Engineer: The target is a putative P27 family phage terminase small subunit from Aromatoleum, possibly just one domain of it: MTIAPKPPRAPADLSPAARKLWAKLHDDYVIDDAARLATLHEGLRAYDRAAEAAAIVTAQGITVLDRYGVPKVNPAVDVEHRSRTLFLAAMKQLQFKVDDAPPPKIGRPPRGR

The starting nanobody, numbered sequentially along its chain, is: QVQLVETGGGLVQPGGSLKLSCAASGSTSGIVAMGWYRQAPGKQRELVATMSRSGYTESEDSVKGRFTISRDNAKNTVYLQMNSLKPEDTAVYYCNAIANGERVEQYWGQGTQVTVSS

Modelled complex:
Amino acid sequence: MTIAPKPPRAPADLSPAARKLWAKLHDDYVIDDAARLATLHEGLRAYDRAAEAAAIVTAQGITVLDRYGVPKVNPAVDVEHRSRTLFLAAMKQLQFKVDDAPPPKIGRPPRGR
Amino acid sequence: QVQLVETGGGLVQPGGSLKLSCAASGSTSGIVAMGWYRQAPGKQRELVATMSRSGYTESEDSVKGRFTISRDNAKNTVYLQMNSLKPEDTAVYYCNAIANGERVEQYWGQGTQVTVSS
């Protein structure tokens, strides 16, 4: 009988939501080399920044007033955009596929979950 | 439910300094950002500074270089170091927390008075 090793522990700086995504990605893919793990970590940090910035925009609005009472775009809008772009770039670089085509998922061993 | 407690307000002369603290308690795991707003008499409440859990910060232009937001990660506490205070900084300062659960929710403290006067 062979029991697969546990996936690498999610880095402590990730949010609970990002840690769940870390676990799900390790369930679907083999991600065990230093470069791919570093890319995943940076991508999930960006995932968290985007979620935080989105919540800030929801709470404060897409425009805010400057000290003179003049509307300006909330800076968190750009933070959300840049962070989401970095997250999606990390996912593409890791070659995660959600294609409905017949080929099997790339590189994932069974985990027994 | 999140409770916010501000401390550190007071009376100070122009050019002086104060450090505000805000400690969050209760259901704090969902907090994604904390910060400070201020409201002078007859004015709308305005953002002073905010800091996200991951360390993103934003502050109003008029306080940049004078006010510094920081946090103690272990205590769910945010600080506002206010230097070079001006009479225009006189206001009630409110702590704010933004939580991201099923919905984005905001929580507010009761406020602490900062008065900058000769």
């Amino acid at each position: 009988m062979t029991i697969a090793p546990k996936p690498p522990r999610a880095p402590a700086d990730l949010s609970p939501a990002a840690r769940k995504l870390w676990a799900k990605l390790h369930d679907d893919y083999v991600i065990d080399d230093a470069a791919r793990l570093a890319t995943l970590h940076e991508g999930l940090r960006a995932y968290d920044r985007a979620a935080e910035a989105a919540a800030i925009v929801t709470a404060q609005g897409i425009t805010v007033l400057d000290r003179y009472g003049v509307p300006k775009v909330n800076p968190a809008v750009d933070v959300e955009h840049r962070s989401r772009t970095l997250f999606l770039a990390a996912m593409k670089q890791l070659q995660f596929k959600v294609d409905d085509a017949p080929p099997p998922k790339i590189g994932r061993p069974p985990r027994g979950r | 439910q999140v409770q916010l407690v501000e401390t550190g307000g007071g009376l100070v002369q122009p050019g002086g300094s104060l450090k505000l603290s805000c400690a969050a308690s209760g259901s704090t795991s969902g907090i994604v950002a904390m910060g400070w707003y201020r409201q002078a008499p007859g004015k709308q409440r305005e953002l002073v500074a905010t800091m996200s859990r991951s360390g993103y910060t934003e502050s109003e232009d008029s306080v940049k270089g004078r006010f510094t937001i920081s946090r103690d990660n272990a205590k769910n506490t945010v600080y506002l170091q206010m230097n070079s205070l001006k009479p225009e900084d006189t206001a009630v300062y409110y702590c704010n927390a933004i939580a991201n659960g099923e919905r984005v929710e905001q929580y507010w403290g009761q406020g602490t008075q900062v008065t900058v006067s000769s």

Analyst: Every structure and every effect on binding here is a computational prediction, not a measurement.

Engineer: Is the S54I variant, changed in CDR2, predicted to bind the target more strongly?

Analyst: No, it is predicted to bind far more weakly. The binder's S54 hydrogen-bonds to the target's E52 through both side chain and backbone, whereas the variant finds no reliable placement on the target. Isoleucine has no hydroxyl to offer a carboxylate, which is probably much of the problem.

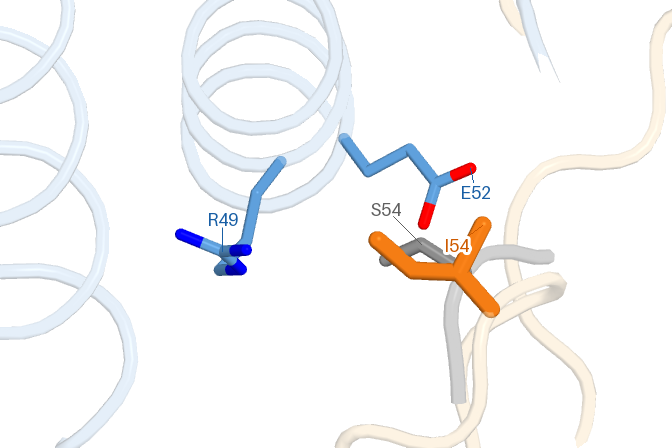
S54I beside target R49 and E52, with the old side chain gray, the new one orange and target residues blue. Here and below, any dashes link polar atoms that lie close in one sampled model; the description keeps to bonds found in a majority of the models.

Engineer: What happens to binding when the binder carries R53D, also in CDR2?

Analyst: Predicted binding deteriorates sharply. R53 only grazes target S15 and E52, yet the aspartate variant has no dependable binding mode. Such light contacts don't explain the loss, though a new negative charge near E52 could be repelled.

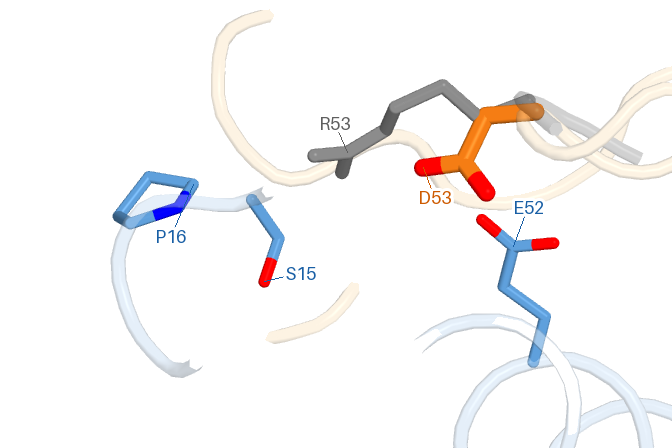
R53D laid onto the earlier design's pose, with target S15, P16 and E52.

Engineer: Is N100E, in CDR3, a help, a hindrance or neither?

Analyst: Neither, according to the prediction. N100 rests against target A55, while glutamate makes no lasting contact, and the binder's V32 also loses its packing on target E52. Neither contact seems essential here.

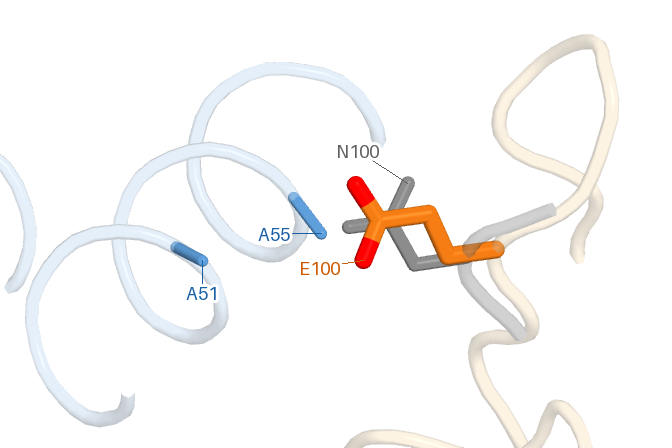
N100E with target A51 and A55.

Engineer: Is V104S, further along CDR3, expected to strengthen binding?

Analyst: No, binding is expected to be much weaker. V104 packs against A55, T58 and A59 on a target helix, and with serine the complex can't be modelled with confidence. That patch is rich in methyl groups, and a small polar side chain presumably covers it poorly.

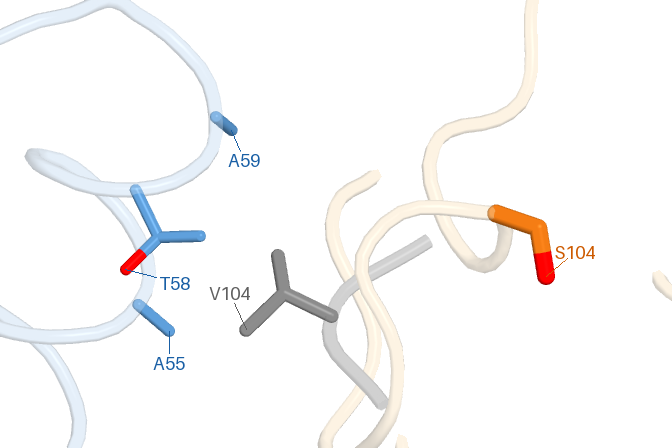
V104S laid onto the earlier design's pose, with target A55, T58 and A59.

Engineer: What happens to binding with N100Q?

Analyst: In the model it stays about level. Glutamine keeps the amide on a longer stem and only brushes target A55, where asparagine packs against it. Together with the glutamate result, this suggests that binder position 100 contributes little.

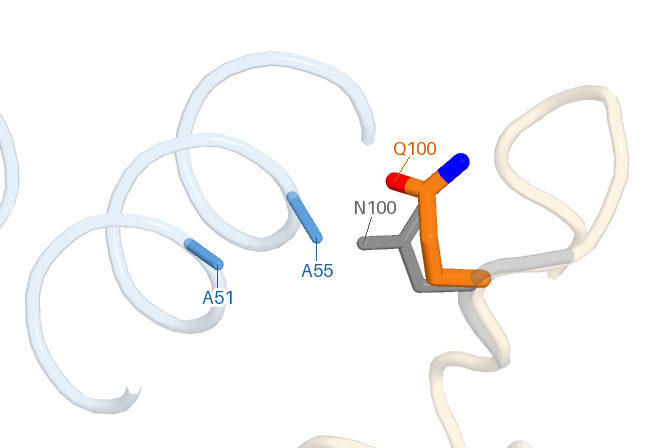
N100Q with target A51 and A55.

Engineer: What's your verdict on S52N, in CDR2?

Analyst: A large predicted hindrance. The binder's S52 packs against the target's E52 and hydrogen-bonds to it, but the asparagine variant settles into no convincing pose. An amide can donate hydrogen bonds too, so I infer that serine's small size and short reach matter.

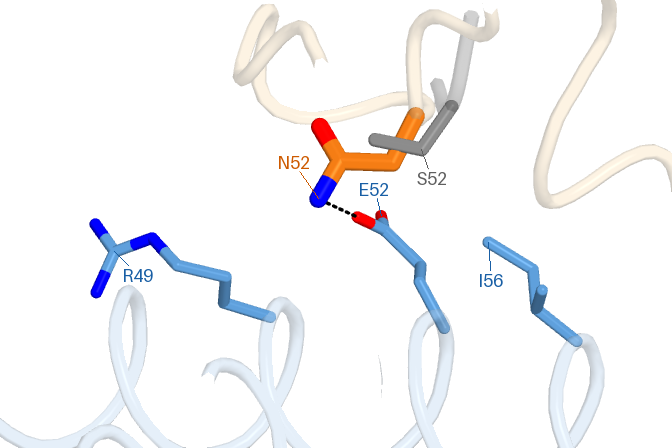
S52N with target R49, E52 and I56.

Engineer: Is the V32N variant, changed in CDR1, predicted to bind more strongly?

Analyst: No, its predicted binding is weaker. Valine packs on target E52, and asparagine keeps that contact and adds A55. The binder's R53 also gains packing on E52 and a salt bridge to target D48. These gains don't explain the decline, and they show that extra contacts need not mean a better design.

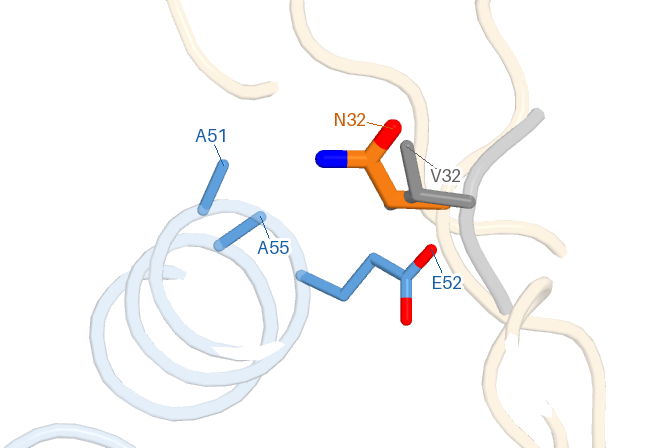
V32N with target A51, E52 and A55.

Engineer: What does Y56R, in CDR2, do to binding?

Analyst: Computed binding deteriorates severely. Y56 lies against target I56, A76 and V79, while the arginine variant yields no trustworthy complex. Those target side chains are all nonpolar, so they probably suit an aromatic ring much better than a flexible, charged group.

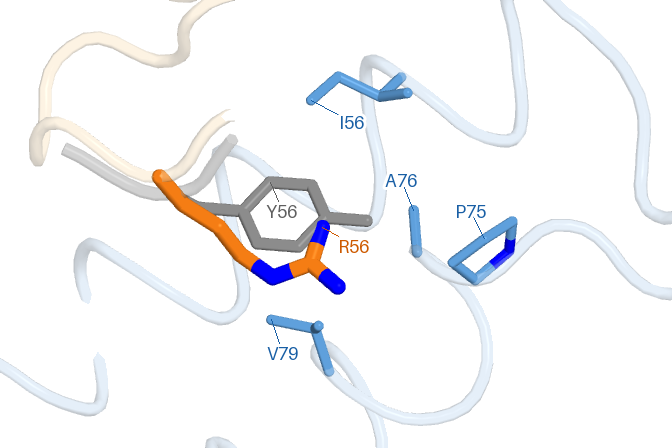
Y56R with target I56, P75, A76 and V79.

Engineer: And Y56F: help, hindrance or neither?

Analyst: A predicted help. Phenylalanine keeps the packing on target I56, A76 and V79 and adds P75. Elsewhere, binder T50 gains a hydrogen bond to target Q60, and binder D61 a salt bridge to target K72. Dropping the hydroxyl may let the ring sit more comfortably on this greasy surface. Y56F is carried forward in the best design so far.

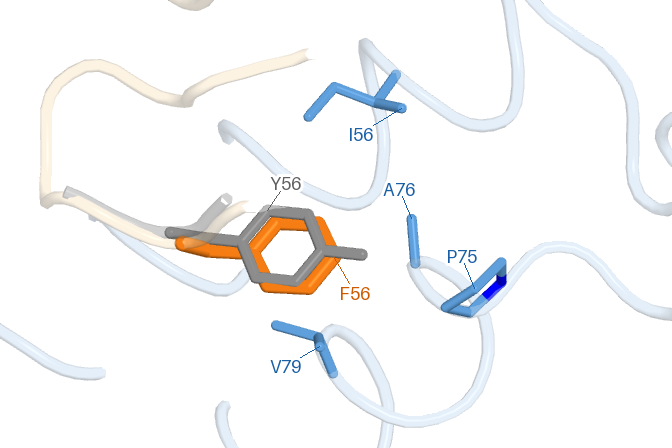
Y56F with target I56, P75, A76 and V79.

Engineer: On that background, is T28V in CDR1 expected to bind more strongly?

Analyst: No, the prediction is comparable. Neither threonine nor valine stays in contact with the target, so exchanging a hydroxyl for a methyl there plausibly goes unnoticed by the interface.

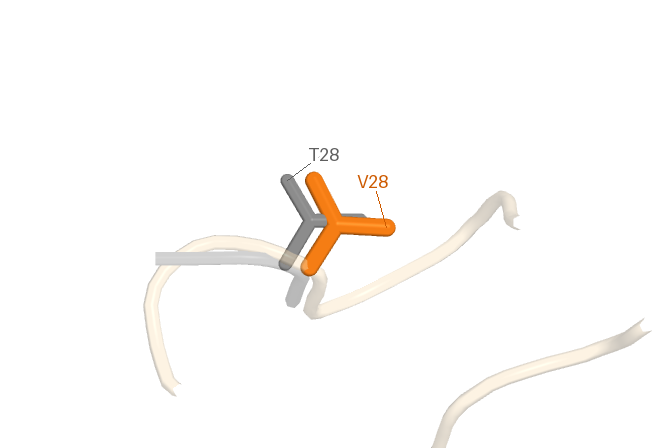
T28V, with no target residue close enough to be drawn.

Engineer: What happens when the binder carries T50S, in CDR2?

Analyst: Modelled binding deteriorates. T50 hydrogen-bonds to target Q60, but serine holds no steady contact despite keeping a hydroxyl. Binder Y37 bonds to Q60 instead, binder F56 trades target A76 for A53, and the salt bridge to target K72 disappears. Threonine's methyl may help keep its hydroxyl aimed at Q60.

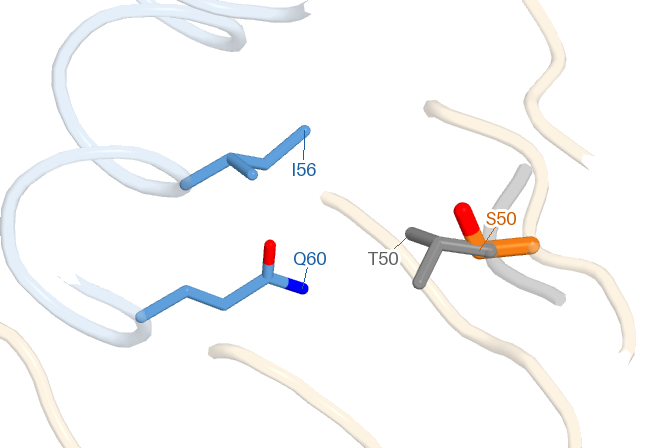
T50S with target I56 and Q60.

Engineer: What's the verdict on N100E now that the binder has F56?

Analyst: Again it is predicted neither to help nor to hinder. Asparagine's packing on target A55 gives way to a glancing touch between glutamate and target A51. The position seems tolerant on either background, and N100 stays.

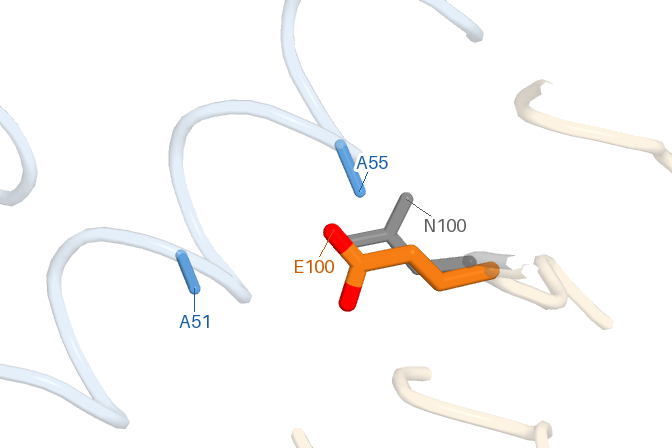
N100E with target A51 and A55.

Engineer: Is the E58I variant, changed in CDR2, predicted to bind more strongly?

Analyst: Yes, stronger binding is predicted. In the Y56F design, E58 hydrogen-bonds to target Q60. Isoleucine gives that up and packs on target P75 and A76. Binder F56 leaves A76 and picks up target E52 and A53, while binder T50 adds packing on target I56. Covering the nonpolar patch seems worth more than the lost bond. The best design so far now carries Y56F+E58I.

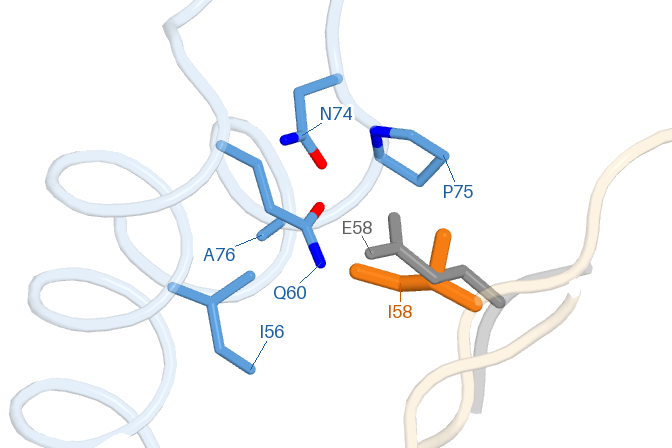
E58I with target I56, Q60, N74, P75 and A76.

Engineer: What happens to binding if S54T is added?

Analyst: It is expected to stay about level. Threonine preserves serine's side-chain and backbone hydrogen bonds to target E52 and adds packing on D48 and E52. Binder T50 loses its packing on target I56, and F56 on E52. Since threonine is branched like isoleucine yet tolerated, the hydroxyl looks like the important feature. S54 stays.

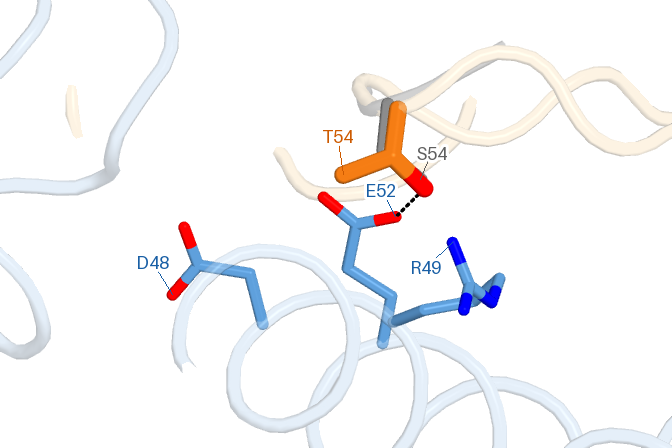
S54T with target D48, R49 and E52.

Engineer: Is S54K a help, a hindrance or neither?

Analyst: A hindrance in the prediction. Lysine keeps the backbone bond to target E52, packs against it and bonds to the backbone of target D13, but serine's side-chain bond to E52 is gone. Binder E60 gains packing on target D66, while V32 and T50 lose theirs on target E52 and I56. A positive charge apparently can't replace a well-placed hydroxyl.

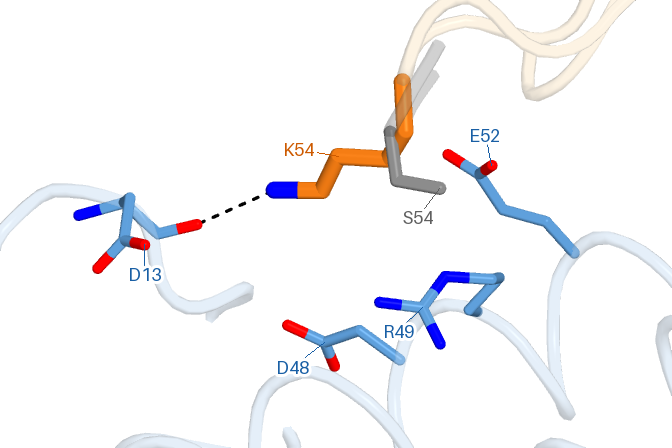
S54K with target D13, D48, R49 and E52.

Engineer: Is Q106S, in CDR3, expected to strengthen binding?

Analyst: No, computed binding is comparable. Q106 packs on target A59 and hydrogen-bonds to its backbone, whereas the shorter serine hardly reaches it. That bond seems dispensable, but removing it gains nothing, so Q106 stays.

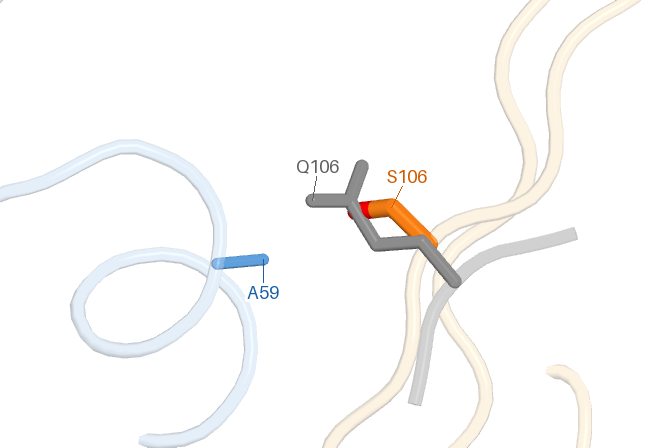
Q106S with target A59.

Engineer: Which design comes out best overall?

Analyst: Y56F+E58I, which has a confidently modelled interface and is predicted to bind far better than the starting nanobody. Its sequence is: QVQLVETGGGLVQPGGSLKLSCAASGSTSGIVAMGWYRQAPGKQRELVATMSRSGFTISEDSVKGRFTISRDNAKNTVYLQMNSLKPEDTAVYYCNAIANGERVEQYWGQGTQVTVSS

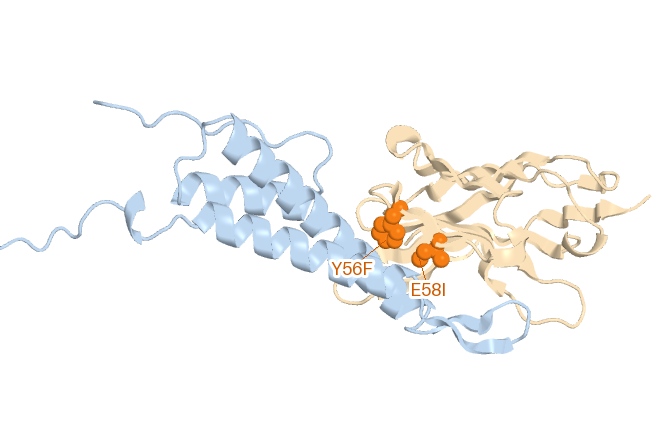
The whole final complex, with the target pale blue, the binder pale orange and the side chains that differ from the start as orange spheres.

Engineer: So what does this target want from a binder?

Analyst: The predictions favor small hydroxyl side chains around the target's E52, with serine at binder position 52 and serine or threonine at 54. They also favor threonine at 50, bonding to target Q60.

Nonpolar residues appear to carry much of the rest. Binder F56 covers target A53, I56 and V79, I58 covers P75 and A76, and V104 covers A55, T58 and A59. Binder A33 and I98 also pack on that helix, though no candidate changes them. Positions 28, 100 and 106 tolerate the changes tried.

In the binder, the predictions argue against losing the hydroxyl at 52 or 54, aspartate at 53, arginine at 56, asparagine at 32, and shrinking 50 or 104 to serine.